Substitutions in a nanobody against a phage gp6-like head-tail connector protein

The target was a phage gp6-like head-tail connector protein, or possibly one domain of it. The site comprised two helical stretches and their adjoining loops, which presented both hydrophobic and acidic side chains.

Target sequence: MDEHKLLKPFKERMRVFHDLDDDNLSLILKSSESALKGLLGFDLMDYESGKELIMERSRYVFNDCLELFYDSFKNEIARLAIEEMEREYESKNDSTI

Starting nanobody (VHH) sequence: QVQLVESGGALVQPGGSLRLSCAASGFTISTSIMRWYRQAPGKEREWVAGINLTIDVTSYEDSVKGRFTISRDDARNTVYLQMNSLKPEDTAVYYCAKKEYSSSRRRYRYWGQGTQVTVSS

Here is the predicted structure of the unmutated complex.
């Protein structure tokens, strides 16, 4: 199982000091990354606030309160979406229709 | 295949209004990020406005805030740009664009062919 890039900071946030759950915690992080990418339409790992949202969603999943996450973070999610829309990107491999 | 077709560009007098359309095919807009850009003669293409359609969040470039509004019609798979209080500085070819999600960290945009907006007395 490939370790999620956020596993170490996530374990620190969760105060998990052993490695016994690493595969499970990585799966939760991957699930959160995928879910937020599906919601927002872009790769959250490119944004520090995106990484925070992945870890916070994962904390809510771990604590069995995922249903509370989206309402609790709706402003942060909206701010990230605005940041992505306003961020200047290099246009590499652009497609013409 | 993804296609974007802009329409609605015209010659208008200063202070006038136009509504541009961006008809999409090959994907469903409701889970997309759609953007309007414009390019004046001799200038680089610039971002004008965007909408994240999944969460219905919009953002606008400062010079168009309060004058331009993005809207959507999911049944027609179309995004609109309502342009009010038009100024000569708004003269440009307007493009809609779709951002392609990429796991390779590369940004991809699909562009339409553009629609000409001319604001002149």
């Amino acid at each position: 199982m490939d370790e999620h890039k956020l596993l170490k900071p996530f374990k620190e946030r969760m105060r998990v000091f052993h490695d016994l759950d690493d595969d499970n915690l990585s799966l939760i992080l991957k699930s959160s990354e995928s879910a937020l990418k599906g919601l927002l339409g872009f790769d959250l790992m490119d944004y520090e606030s995106g990484k925070e949202l992945i870890m916070e969603r994962s904390r809510y999943v771990f604590n069995d309160c995922l249903e509370l996450f989206y309402d609790s973070f709706k402003n942060e999610i909206a701010r990230l979406a605005i940041e992505e829309m306003e961020r200047e990107y290099e246009s590499k491999n652009d497609s013409t229709i | 295949q993804v296609q974007l077709v802009e329409s609605g560009g015209a010659l208008v007098q200063p202070g006038g209004s136009l509504r541009l359309s961006c008809a999409a095919s090959g994907f469903t807009i409701s889970t997309s990020i759609m953007r309007w850009y414009r390019q004046a003669p001799g200038k680089e293409r610039e971002w004008v406005a965007g909408i994240n359609l999944t969460i219905d969040v919009t953002s606008y470039e400062d010079s168009v805030k309060g004058r331009f509004t993005i809207s959507r019609d999911d049944a027609r798979n179309t995004v609109y740009l309502q342009m009010n209080s038009l100024k000569p500085e708004d003269t440009a070819v307007y493009y809609c664009a779709k951002k392609e999600y990429s796991s390779s960290r590369r940004r991809y945009r699909y562009w339409g062919q553009g629609t000409q907006v001319t604001v002149s007395s």

The structures and binding effects described here, however plausible, were computed and not measured. Each variant was built from and compared with the best design so far, termed the reference.

(1) R35K altered a binder CDR1 residue that formed a salt bridge and a hydrogen bond with target E84, and R109D a CDR3 residue whose backbone paired with target S95. Incorporating both was predicted to boost affinity, and the variant became the reference. K35 rested on target M85, the D109 backbone paired with target E90 and K92, and binder R106 gained a salt bridge to target E90. The altered CDR3 pairing may have outweighed the lost E84 contacts, although neither substitution was tested alone.

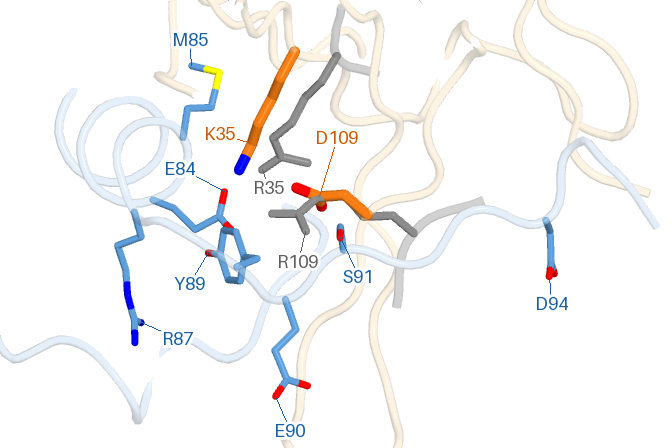
R35K and R109D near target E84, M85, Y89 and E90, with old side chains in gray, new ones in orange and target residues in blue. Each close-up shows one of several predicted models, with close polar atoms joined by dashes; the description keeps to bonds found in a majority of the models.

(2) N52I, S59G and R107G were combined. Binder N52 had hydrogen-bonded to the target L40 backbone, S59 had contacted target I82 and E86, and R107 had bridged to target D46 while lying against Y89. Together the changes sharply decreased predicted affinity. No reliable binding mode emerged, plausibly because none of the replacements could supply the polar side-chain contacts removed.

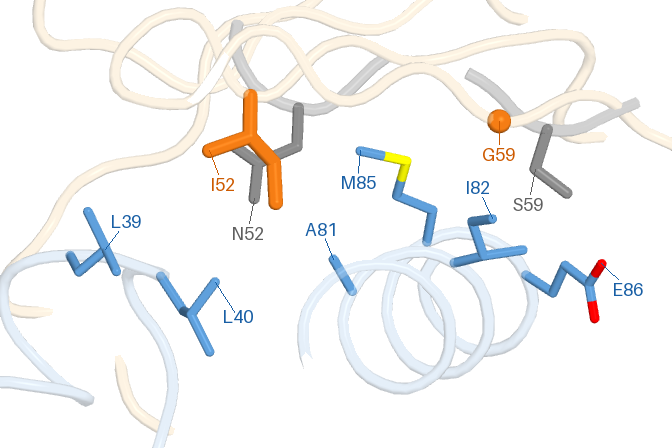
N52I and S59G with target L40, I82, M85 and E86.

(3) K99T and Y101S shortened two CDR3 side chains. K99 had formed a salt bridge with target E84 and touched Y89, while Y101 had hydrogen-bonded to target D43. The computed effect on binding was favorable, and both were carried forward. T99 still touched target Y89, and S101 only grazed target G41. Binder R107 now bridged to target E84 and binder D109 bonded to the target Y89 backbone, suggesting that smaller residues let the loop settle differently.

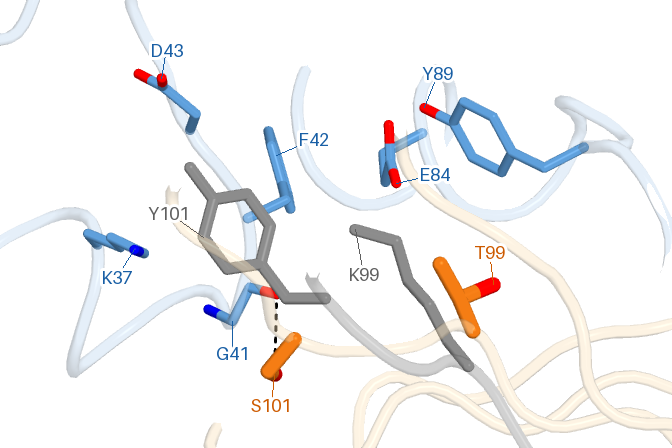
K99T and Y101S with target G41, D43, E84 and Y89.

(4) I33P and Y110R replaced binder residues lying against target M85 and K92, respectively. The variant was predicted to bind much worse. P33 contacted target G41 instead of M85, R110 sat close to the like-charged target K92, and binder W111 lost target E88. Poorer hydrophobic packing and charge repulsion may both have contributed.

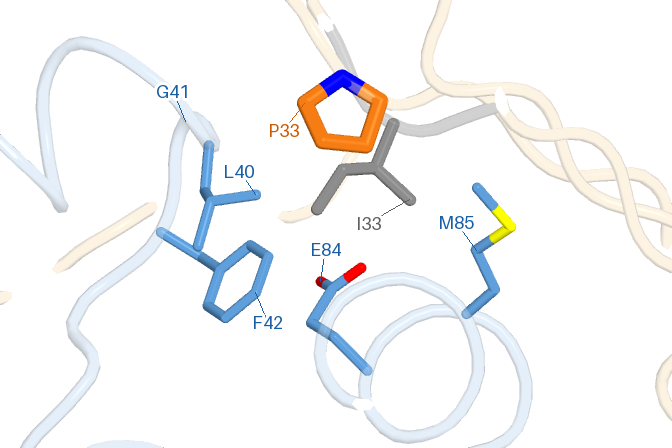
I33P with target G41, F42, E84 and M85.

(5) I33Y enlarged the binder residue on target M85, and D109E lengthened the one hydrogen-bonded to the target Y89 backbone. Modelling marked this as probably a far worse binder. Y33 gained hydrogen bonds to the backbone of target A81 and M85, but E109 lost the bond to Y89. Binder Y37 and W111 also left target E88, and binder W47 lost its bond to target M85. Accommodating the larger residues apparently cost more than the new bonds returned.

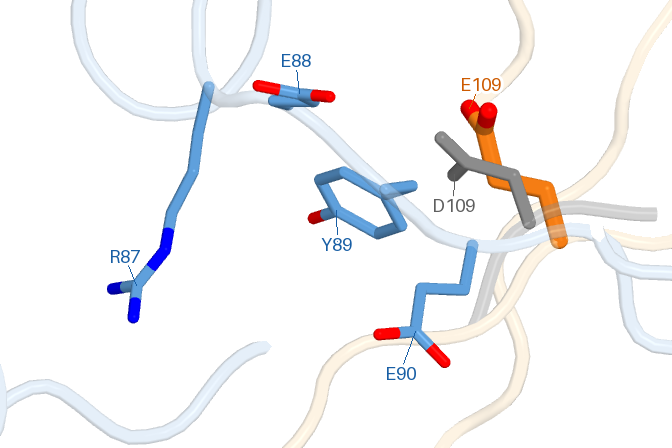
D109E with target R87, E88, Y89 and E90.

(6) G50M added a side chain where the binder only brushed target M85, and D109R reversed the charge of the residue bonded to target Y89. Incorporating them was predicted to reduce affinity greatly, and the complex could not be modelled with confidence. Methionine may have crowded M85, while arginine could not accept a hydrogen bond through its side chain as aspartate could.

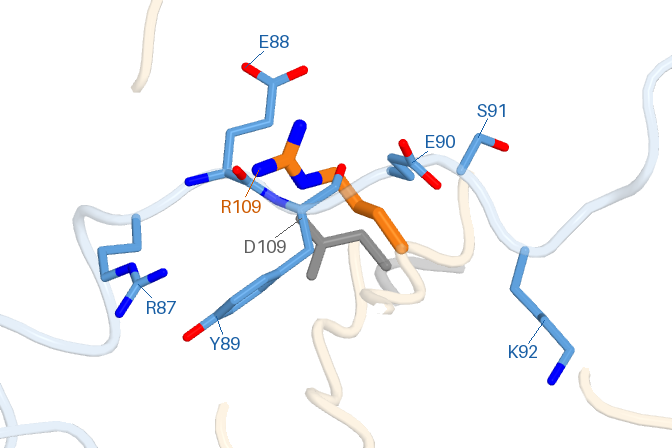
D109R, laid onto the reference pose, with target Y89, E90 and K92.

(7) V57F replaced a binder valine seated on target A78 and I82, and R106Y an arginine paired with target E90. The changes strongly decreased the expected affinity, leaving no dependable pose. Phenylalanine was possibly too large for this helix surface, and tyrosine could not preserve the salt bridge.

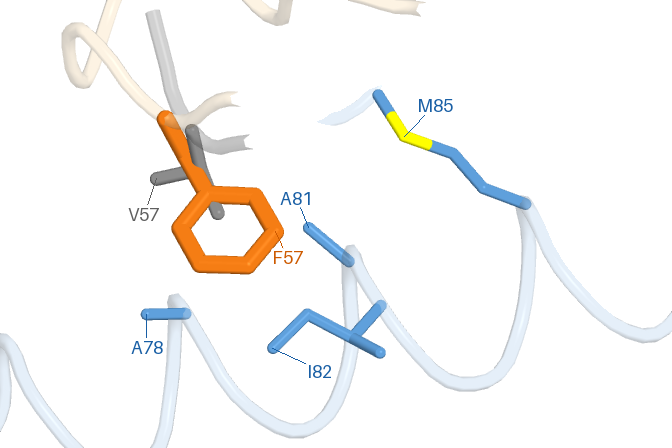
V57F with target A78, A81, I82 and M85.

(8) N52L, S102R and D109L were introduced together. Binder N52 and D109 had bonded to the target backbone at L40 and Y89, respectively, while S102 scarcely reached target K37. The predicted effect was unfavorable. L52 lay against target L40 and A81, L109 lay against target Y89, and R102 found no stable partner. Hydrophobic contact seemingly did not compensate for the lost hydrogen bonds and lost packing around target E88.

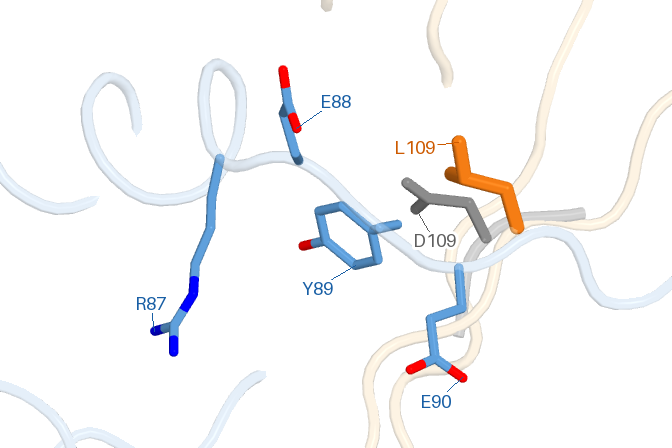
D109L with target R87, E88, Y89 and E90.

(9) N52L was paired with T54L, changing the binder's hydrogen-bond partner for target L40 and its neighbor on target L39. This variant was predicted to bind far worse and had no well-defined placement. Loss of the asparagine bond was again a likely factor, but the added role of L54 could not be established.

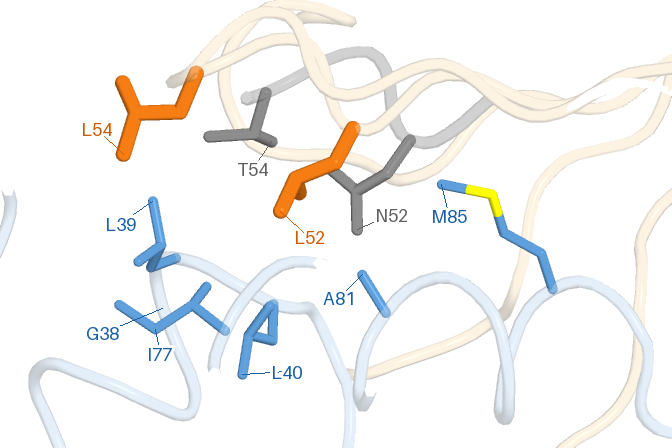
N52L and T54L with target G38, L39, L40 and A81.

(10) I33T placed a polar binder residue at the contact with target M85, and R106I removed the charge that paired with target E90. The calculation indicated a worse binder. T33 stayed on M85 and hydrogen-bonded to target E84, whereas I106 made no persistent contact. The new bond presumably failed to offset the smaller hydrophobic surface, the missing salt bridge, or both.

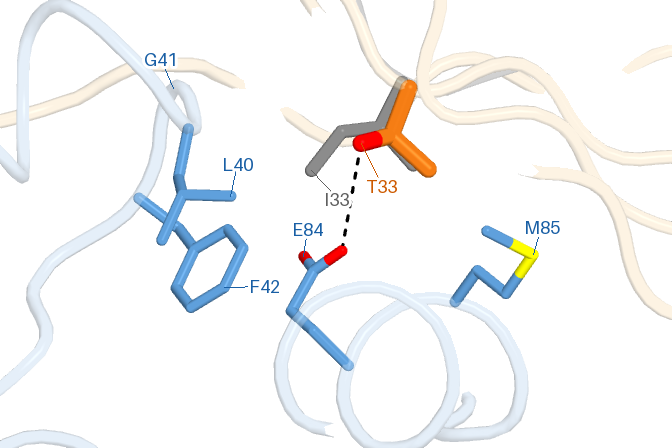
I33T with target F42, E84 and M85.

(11) K35R, T54R and D109Y altered all three CDRs. K35 had contacted target M85 and the R87 backbone, T54 had touched target L39, and D109 had bonded to target Y89, E90 and K92. Incorporating them was predicted to raise affinity, and this variant became the reference. The pose shifted: R35 bridged to target E84, while R54 stretched across target L39, L40 and G41 and hydrogen-bonded to the G38 backbone. Y109 only skimmed target K92, and binder R106 lost its salt bridge. Gains in CDR1 and CDR2 thus appeared to outweigh a looser CDR3.

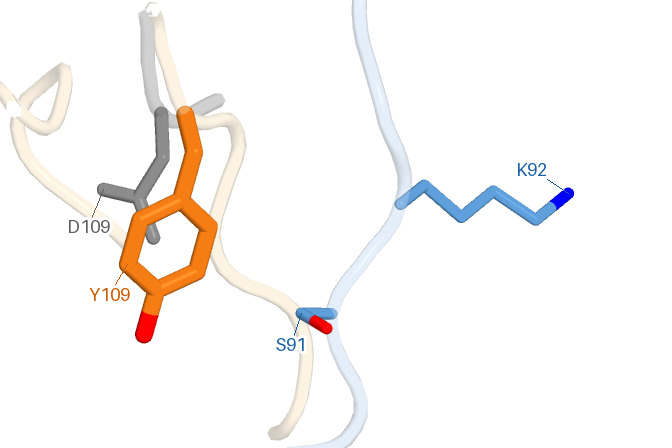
D109Y with target S91 and K92, the preceding binder laid onto the variant's pose.

(12) G50L enlarged the binder glycine beside target M85, and S59G removed a side chain that touched target I82 and hydrogen-bonded to E86. The pair greatly decreased computed affinity, and no trustworthy pose was obtained. Crowding at position 50 and loss of the serine hydroxyl were plausible causes, consistent with variants 6 and 2, respectively.

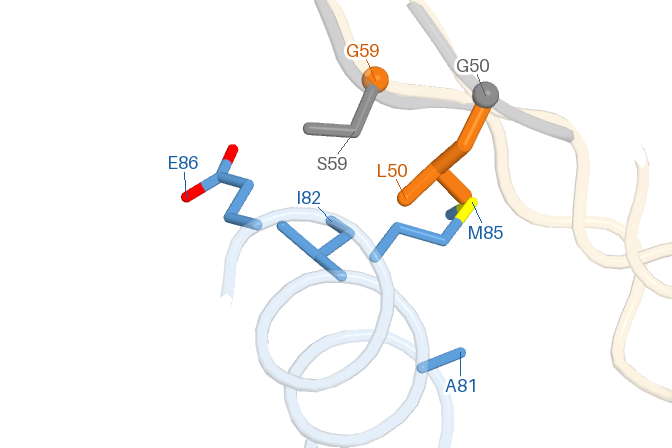
G50L and S59G, laid onto the reference pose, with target I82, M85 and E86.

(13) G50E introduced an acid beside target M85, and N52G removed the binder amide bonded to target L40. The modelled effect was strongly unfavorable, with the binding geometry unresolved. Besides the lost bond, glutamate may have been poorly suited to a tight space near the acidic target E84 and E86.

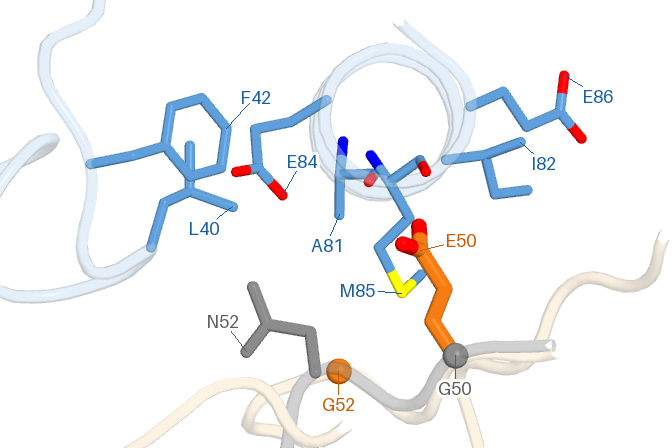
G50E and N52G, laid onto the reference pose, with target L40, E84, M85 and E86.

(14) R35F replaced a binder residue bridged to target E84, and I55F one nestled against target L39 and L40. The variant was expected to bind much worse and could not be placed reliably. Phenylalanine could not sustain the charge pair at position 35 and may have fitted poorly at position 55.

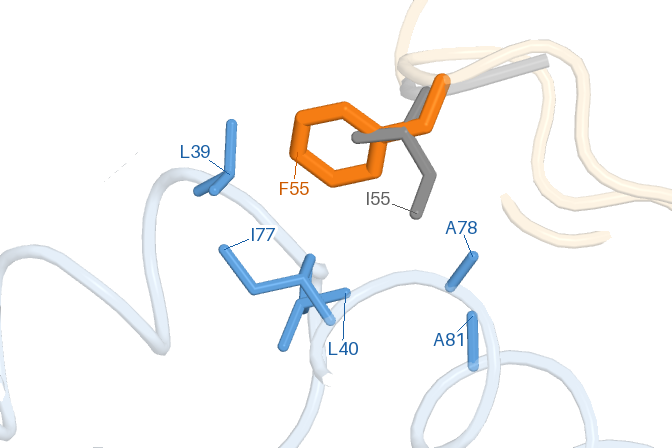
I55F, laid onto the reference pose, with target L39, L40, I77 and A81.

(15) I51V and Y108D changed binder residues in marginal contact with target M85 and K92, respectively. The prediction was of a probably neutral change, and the reference was retained. V51 remained marginal, D108 had no lasting contact, and binder S101 lost its hydrogen bond to the target G41 backbone. None of these contacts appeared to contribute much.

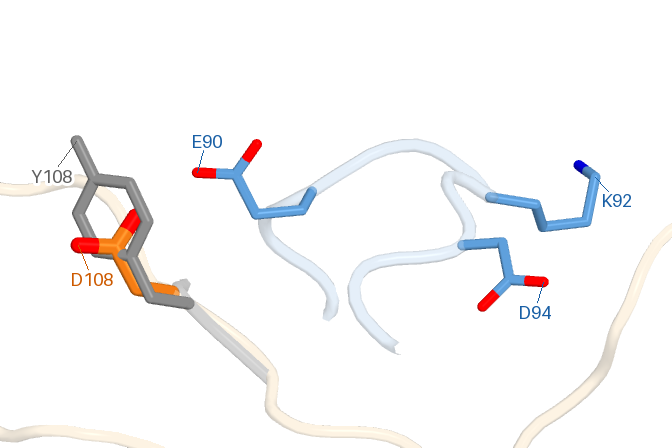
Y108D with target E90, K92 and D94.

(16) R54T and S101Y restored two starting residues. Binder R54 had spanned target G38 to G41, and S101 had bonded to the target G41 backbone. Incorporating the pair was predicted to reduce affinity. T54 reached only target L39, while Y101 lay on target F42 and hydrogen-bonded to E84. Because the S101 bond had been dispensable in variant 15, the lost arginine contacts or the tyrosine's bulk were likelier causes.

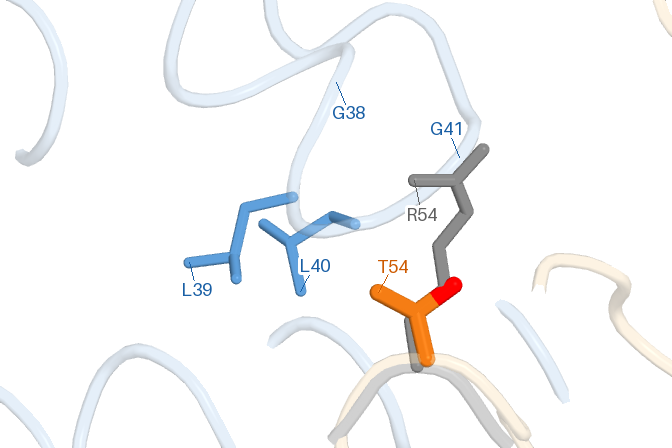
R54T with target G38, L39, L40 and G41.

(17) S101T and S104N modified the binder serine bonded to target G41 and another that lightly touched target D46. The changes left predicted affinity essentially unaltered and were not kept. T101 grazed target F42, N104 had no steady partner, and binder Y108 gained contact with target I97. Both positions seemed to tolerate small polar alternatives.

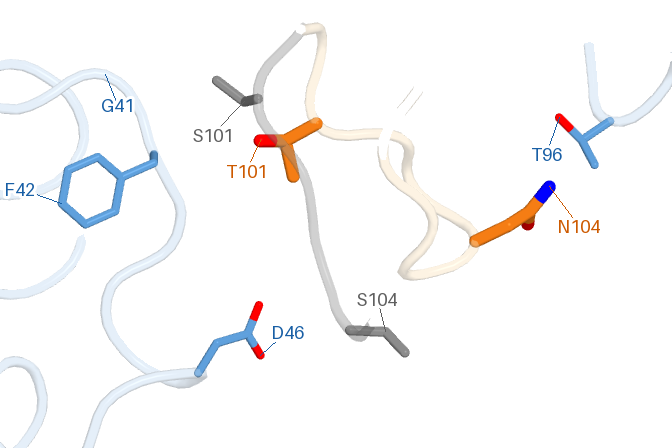
S101T and S104N with target G41, F42, D46 and T96.

Variant 11 was the best design overall and was predicted to bind far better than the start, with a confidently modelled interface. It carried T54R, K99T, Y101S and R109Y, position 35 having returned to arginine.

Final sequence: QVQLVESGGALVQPGGSLRLSCAASGFTISTSIMRWYRQAPGKEREWVAGINLRIDVTSYEDSVKGRFTISRDDARNTVYLQMNSLKPEDTAVYYCAKTESSSSRRRYYYWGQGTQVTVSS

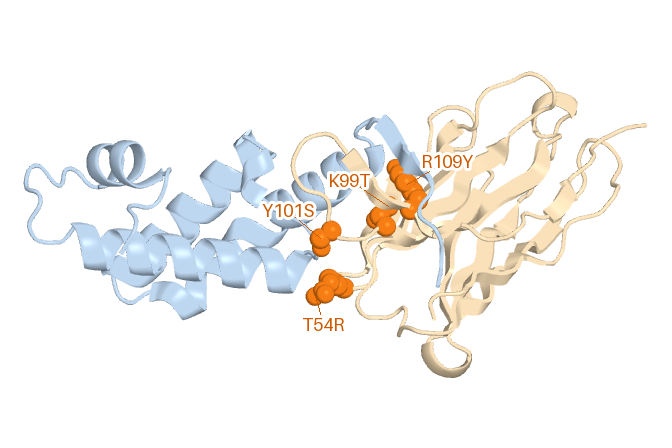
The final complex, with the target in pale blue, the binder in pale orange and side chains differing from the start as orange spheres.

The predictions favored an interface carried mainly by CDR1 and CDR2. Binder I33, framework W47 and V57 supplied hydrophobic cover for the target helix from A78 to E86, while I55 covered target L39 and L40. Binder R35 and R107 offered positive charge to target E84, and S59 a hydroxyl to target E86. The target backbone from G38 to G41 was best served by an amide at binder position 52 and a long hydrogen-bond donor, arginine, at 54. Small polar residues suited binder positions 99 and 101, and the CDR3 backbone pairing at 109 could be traded for contacts elsewhere.

The predictions disfavored replacing binder G50 with large residues, placing aromatics at 33, 35, 55 or 57, exchanging I33 for proline or threonine, and removing the hydrogen-bonding groups at 52 or 59. Because every variant combined substitutions, these preferences for individual positions remained inferences.